# A minibinder against a DUF5655 domain

The target is a DUF5655 domain-containing protein from a Clostridiales bacterium, possibly a single domain of it.

Target sequence: MDLAFAELDFFRDGQDKLPIYLALRADFTALAPGCEVRVHKTSISFSAPRPFVYVGFPFRKNYKGWPDRHLVISFNADGPREHPQVVQSTFIRNKLYTIHAVVPYPGELDPELLGMVRFSLHYRNPSGGKT

Its binding site consists mainly of strands and loops, with exposed hydrophobic side chains among basic ones. The binder is a helical protein of 83 residues.

Starting binder: QNPFGVPVSELLNEDFQFAMEVLEQYMKSMEEEEEDEEDFDKFVDSLGKYTSPAMKKLLKQMKDKGLSAKQMFEELQRLREQQ

Initially, binder helix 1 runs from the target's Phe59 and Arg60 to Ile92, helix 2 lies along target residues 88–93, and the connecting loop meets the target's Arg93. All structures and binding effects described here are computed predictions rather than measurements. Each mutant is made from, and compared with, the best design so far, called the baseline.

## Helix 1 and the adjoining loop

Introduced into helix 1 of the binder, Glu24 to Arg is a predicted improvement for binding. Glutamate only grazes the target's Thr42, whereas the longer arginine hydrogen-bonds to it. Binder Gln25 also trades a hydrogen bond to the target's Ser74 for packing against Tyr54. The edit enters the baseline.

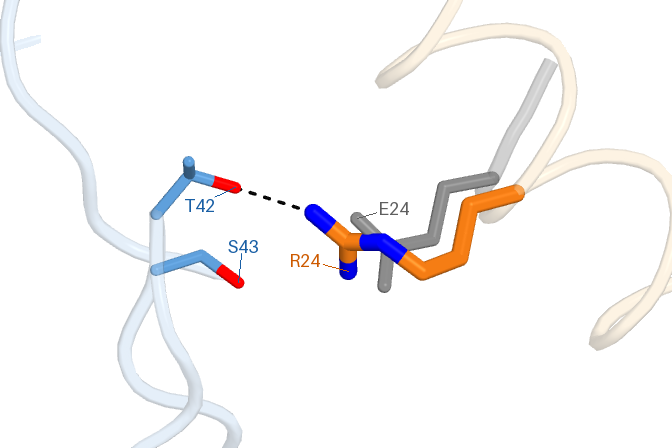
Glu24 to Arg near Thr42 and Ser43, with the old side chain gray, the new one orange and target residues blue. These views use one predicted model apiece and draw its polar contacts as dashes; some don't hold up in repeat predictions, and the text doesn't count them.

The next edit is Ser29 to Met, and predicted binding improves greatly. Serine's backbone hydrogen bond to the target's Arg124 gives way to packing against Ile92, suggesting that a flexible, nonpolar side chain suits this surface. Binder Glu32 also gains a salt bridge to the target's Arg50, and Asp39 a hydrogen bond to the backbone of Asn94. Met29 is carried forward.

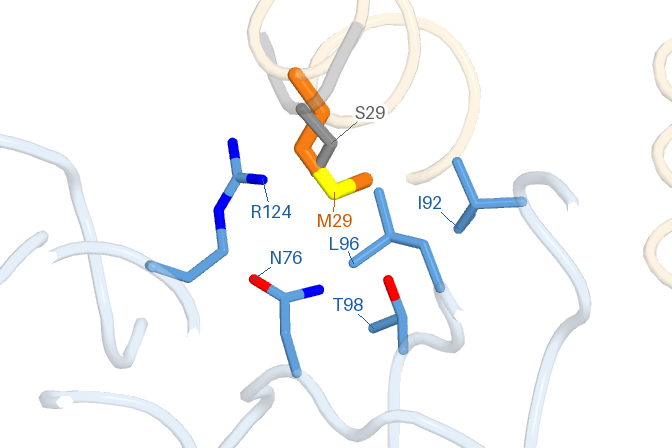
Ser29 to Met among the target's Ile92, Leu96 and Arg124.

Carrying Tyr26 to Val, Glu33 to Tyr and Lys42 to Tyr, the binder is expected to attach far less firmly. The original residues contact the target's Ile92, Arg93 and Phe91, respectively. The mutant cannot be placed reliably on the target, and no single edit can be blamed.

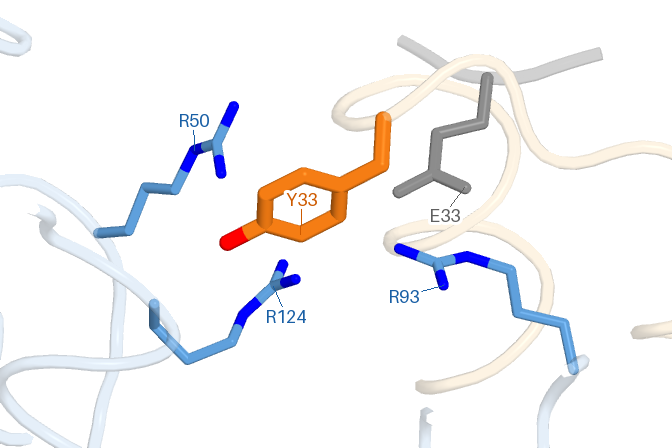
Glu33 to Tyr, overlaid on the earlier pose, near the target's Arg50, Arg93 and Arg124.

In the binder's loop, Glu32 to Arg is a large predicted setback. The salt bridge to the target's Arg50 disappears, and the new arginine finds no stable partner, probably because it brings positive charge to an already basic patch.

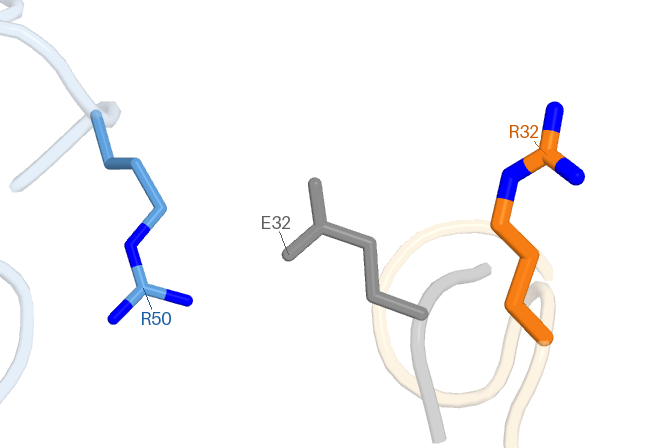
Glu32 to Arg beside the target's Arg50.

With Tyr26 to Gln alone, modelled binding worsens. Both residues rest against the target's Ile92, but an amide plausibly covers it less well than a ring. Binder Glu21 and Arg24 also lose hydrogen bonds to the target's Ser43 and Thr42.

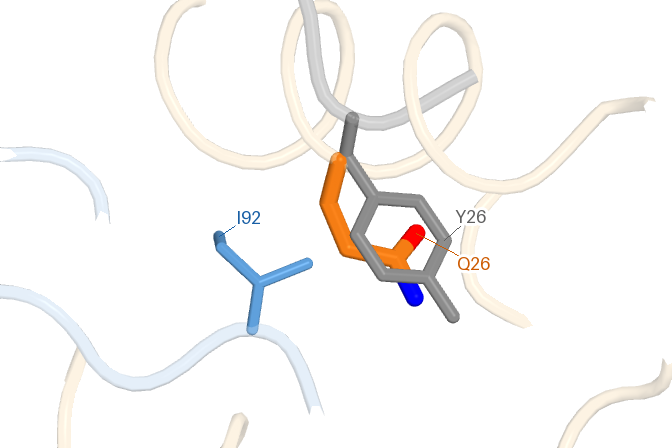
Tyr26 to Gln against the target's Ile92.

## Helix 4 and the Arg60 end of the site

Carrying Gln77 to Glu in helix 4, the binder should attach about as firmly as before, by prediction. Neither side chain makes lasting contact with the target, and the baseline keeps glutamine.

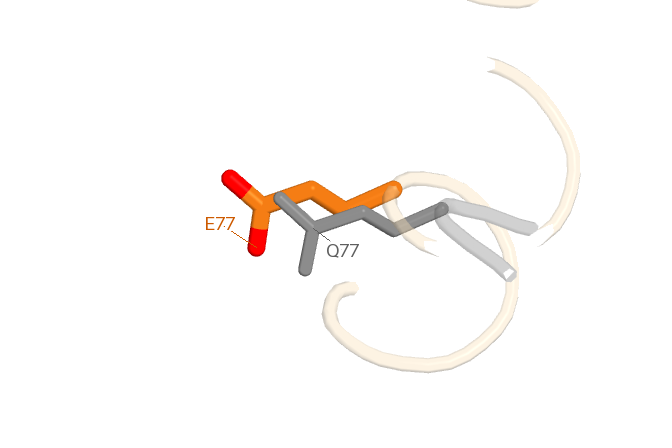
Gln77 to Glu, with no target residue close enough to draw.

Early in helix 1, Glu14 to Tyr is computed to be a neutral change. Tyrosine still leans on the target's Arg60 and replaces a hydrogen bond to the Lys61 backbone with packing, while binder Glu32 loses its salt bridge. Gains and losses may cancel, and the edit is not kept.

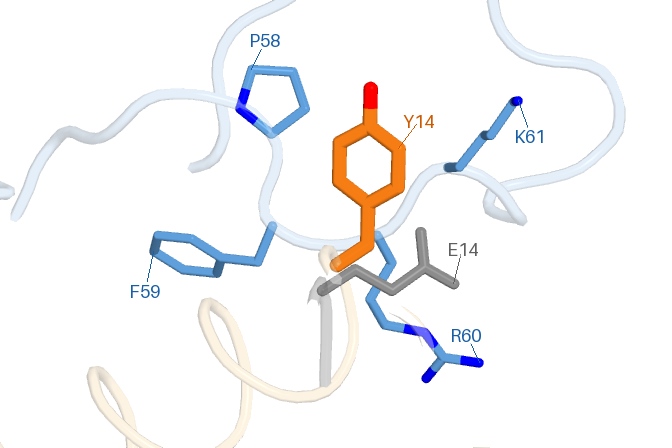
Glu14 to Tyr near the target's Phe59, Arg60 and Lys61.

When Asn13 to Pro, Gln17 to His and Tyr50 to Asn are combined, predicted binding holds. Position 13 stays clear of the target, and His17 sits more closely on the target's Phe59. In helix 2, Asn50 preserves contacts with the target's Arg60 and Gln88 but loses the hydrogen bond to the Ser89 backbone. The Glu32 salt bridge again lapses, and the baseline stands.

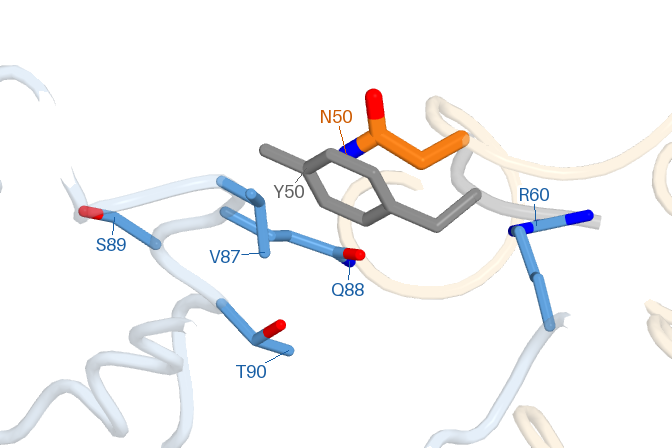
Tyr50 to Asn near the target's Arg60, Gln88 and Ser89.

## Helix 2 and the strand around Phe91

Carrying Val22 to Thr, Ser46 to Asp and Tyr50 to Gln, the binder is predicted to attach much less firmly. Thr22, like valine, only brushes the target. Asp46 keeps serine's hydrogen bond to the target's Phe91 backbone but no longer packs against that residue. Gln50 hydrogen-bonds to the target's Gln88 instead of Ser89. Several helix 1 contacts also vanish, and the cost cannot be assigned to one edit.

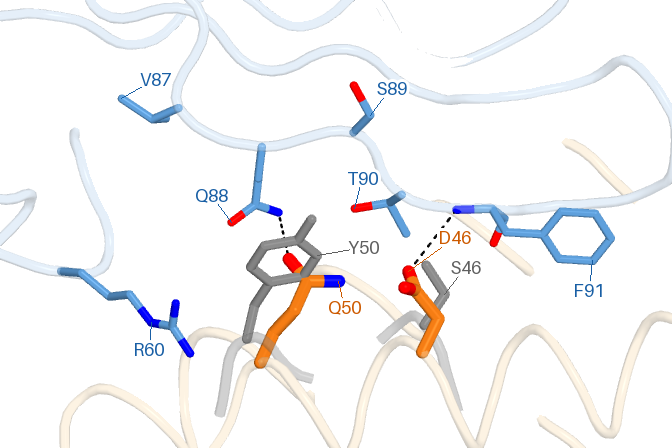
Tyr50 to Gln and Ser46 to Asp along the target's Gln88 to Phe91.

Introduced on its own, Asp39 to Val is a severe setback for predicted binding. Aspartate nestles against the target's Phe91 and Arg93 and hydrogen-bonds to the Asn94 backbone. Valine's side chain cannot form that bond, a possible reason why no dependable binding arrangement emerges.

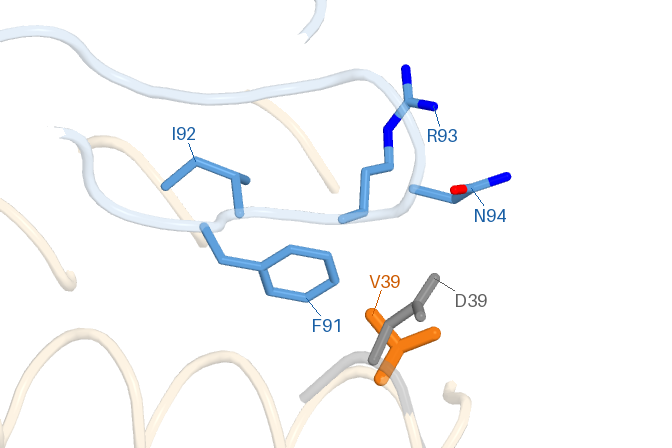
Asp39 to Val near the target's Phe91, Arg93 and Asn94.

With Phe18 to Lys, Lys28 to Arg and Asp39 to Asn together, computed binding worsens. Lys18 still touches the target's Phe59 but leaves Gln88 and puts positive charge near Arg60. Arg28 packs more closely on the target's Tyr54, while Asn39 keeps aspartate's packing without the bond to Asn94. The changes at 18 and 39 are both plausible causes.

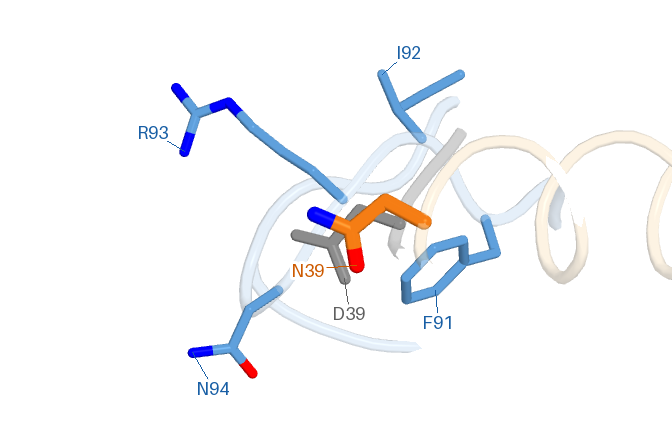
Asp39 to Asn near the target's Phe91, Arg93 and Asn94.

Carrying Lys42 to Glu, the binder is expected to hold far less firmly. Either side chain lies against the target's Phe91, so the contacts do not explain the loss. A positive charge may simply suit the aromatic ring better.

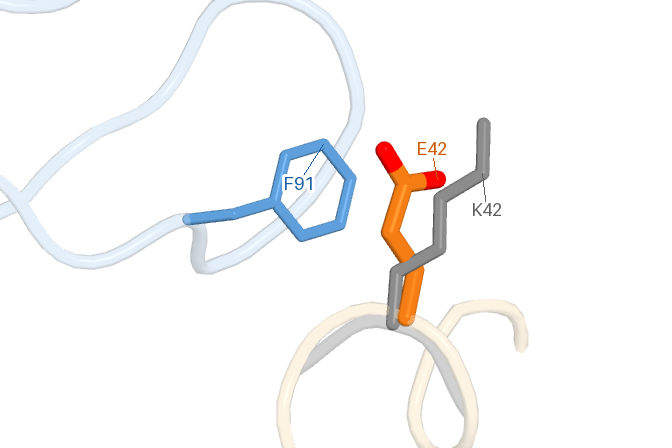
Lys42 to Glu beside the target's Phe91.

Introduced together, Gln17 to Lys, Lys42 to Arg and Tyr50 to Gln improve predicted binding. Lys17 settles onto the target's Phe59, and Arg42 stays on Phe91 while adding a hydrogen bond to Tyr97. Gln50 retains tyrosine's contacts and adds a hydrogen bond to the target's Thr90. Because Gln50 also appears in an earlier, much poorer mutant, the credit belongs to the combination. All three edits join the baseline.

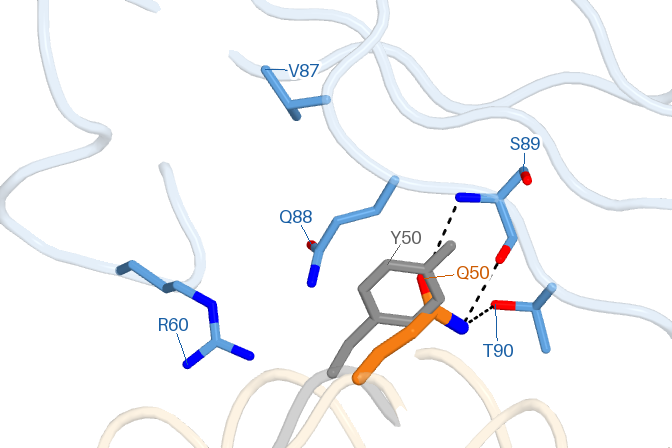
Tyr50 to Gln near the target's Arg60, Gln88, Ser89 and Thr90.

## The Phe59 and Arg93 flanks

The next edit is Glu21 to Met in helix 1, and modelled binding weakens. Methionine keeps the packing on the target's Phe59 but loses the hydrogen bond to Thr42, suggesting that a polar tip matters here. Binder Glu32 also loses its salt bridge.

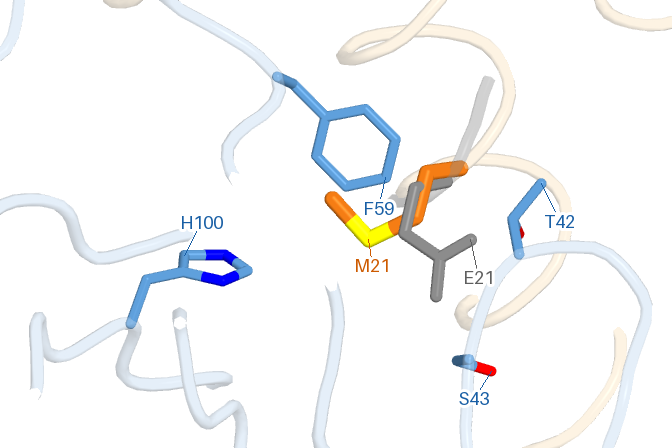
Glu21 to Met near the target's Thr42, Ser43 and Phe59.

Carrying Glu21 to Met with Glu33 to Trp and Arg42 to Phe, the binder is predicted to attach far less firmly. The edits remove the polar groups that engage the target's Thr42, Arg93 and Tyr97, and no credible complex is found. Met21 alone costs less, so the aromatic replacements probably add to the damage.

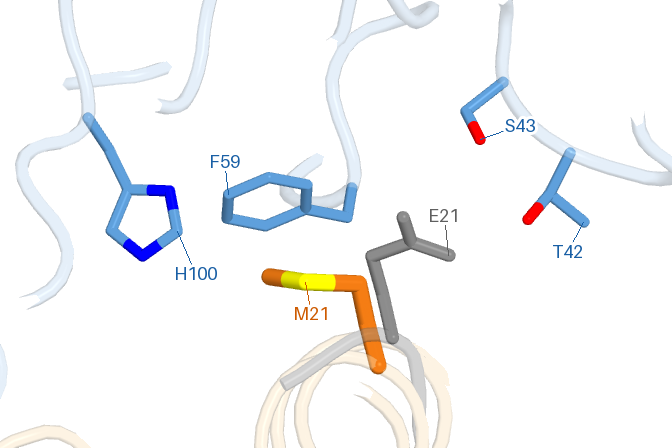
Glu21 to Met, in the combined mutant, near the target's Thr42 and Phe59.

Introduced late in helix 1, Met29 to Trp is a major predicted setback. Methionine fits against the target's Ile92, Leu96 and Arg124. Tryptophan leaves the first two, spreads over Pro51, Phe52, Tyr54 and Asn76, and hydrogen-bonds to Thr98. Despite these gains, binder Glu14, Glu21 and Lys28 lose packing, as though the bulky ring displaces the helix.

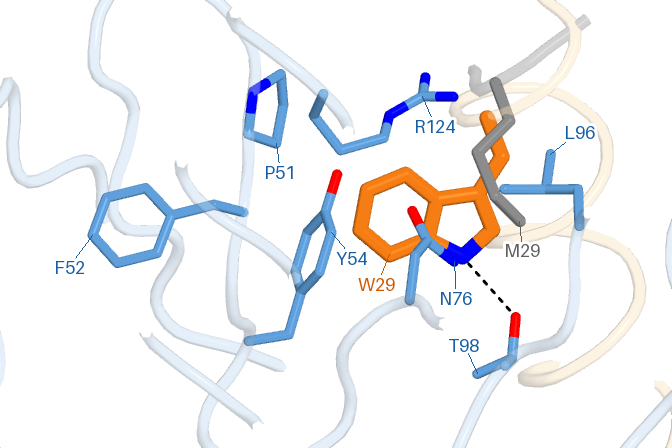
Met29 to Trp among the target's Pro51, Tyr54, Leu96, Thr98 and Arg124.

For Asp39 to Phe in helix 2, computed binding deteriorates sharply. As with valine, the mutant has no trustworthy placement. All three replacements suggest that the target's Arg93 and Asn94 favor a small, acidic hydrogen-bond acceptor.

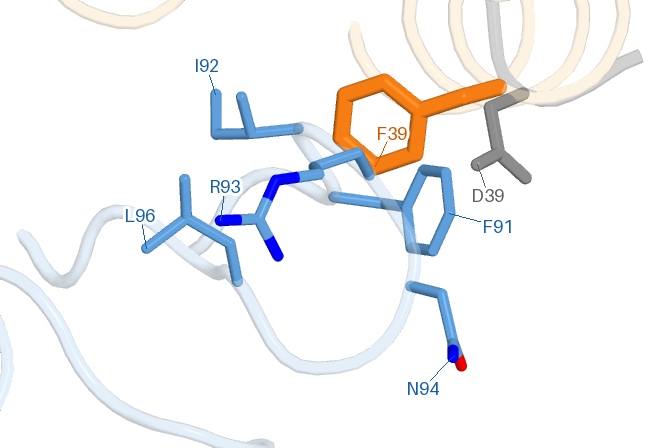
Asp39 to Phe, overlaid on the earlier pose, near the target's Phe91, Arg93 and Asn94.

Carrying Glu33 to Arg in the loop, the binder is expected to attach much less firmly. A salt bridge with the target's Arg93 becomes an encounter between like charges, which likely outweighs the added packing.

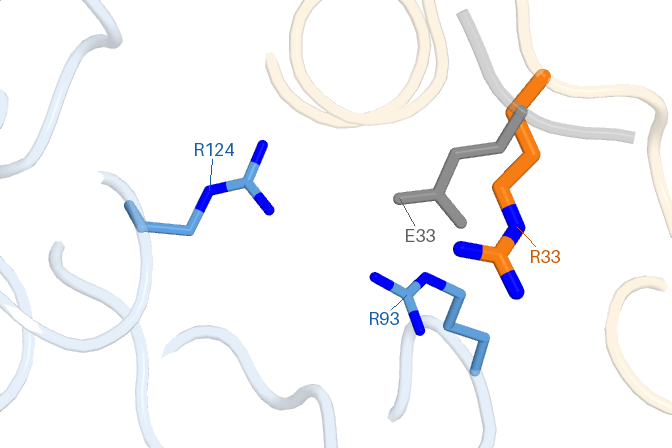
Glu33 to Arg near the target's Arg93 and Arg124.

In helix 1, Phe18 to Ala is a large setback for predicted binding. The ring spans the target's Phe59, Gln88 and His100, whereas alanine reaches only Phe59. Contacts made by binder Gln25, Lys28 and Gln50 also fall away, so the ring may anchor the wider interface.

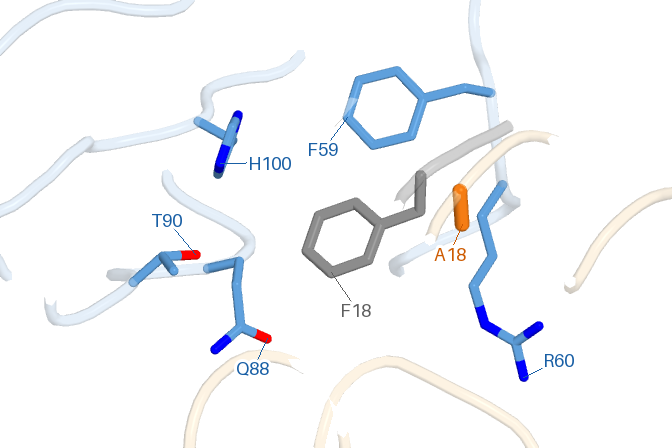
Phe18 to Ala among the target's Phe59, Gln88 and His100.

## The assembled interface

The best design combines Glu24 to Arg, Ser29 to Met, Gln17 to Lys, Lys42 to Arg and Tyr50 to Gln. Its interface is modelled with confidence, and its predicted binding far exceeds that of the starting binder.

Final binder: QNPFGVPVSELLNEDFKFAMEVLRQYMKMMEEEEEDEEDFDRFVDSLGKQTSPAMKKLLKQMKDKGLSAKQMFEELQRLREQQ

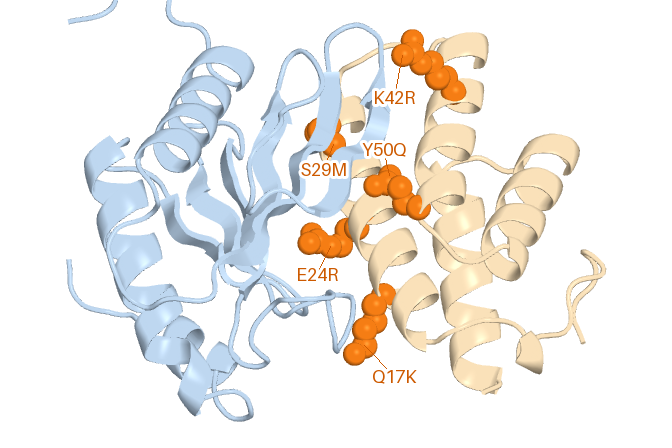
The final complex, with the target pale blue, the binder pale orange and the changed side chains as orange spheres.

The predictions favor hydrophobic anchors fitted to the target: phenylalanine at binder position 18 against Phe59, and tyrosine at 26 and methionine at 29 against Ile92, alongside the untested Met30 and Phe43. They favor acids at binder positions 32, 33 and 39, facing the target's Arg50, Arg93 and Asn94. Glutamate at 21 and arginine at 24 supply hydrogen bonds to the target's Thr42 and Ser43, and a long basic side chain at 42 suits Phe91. Lysine at 17, arginine at 42 and glutamine at 50 are supported only as a set.

The same predictions argue against positive charge in the loop at 32 or 33, nonpolar residues at 21 or 39, glutamate at 42, a small residue at 18 and a bulky ring at 29.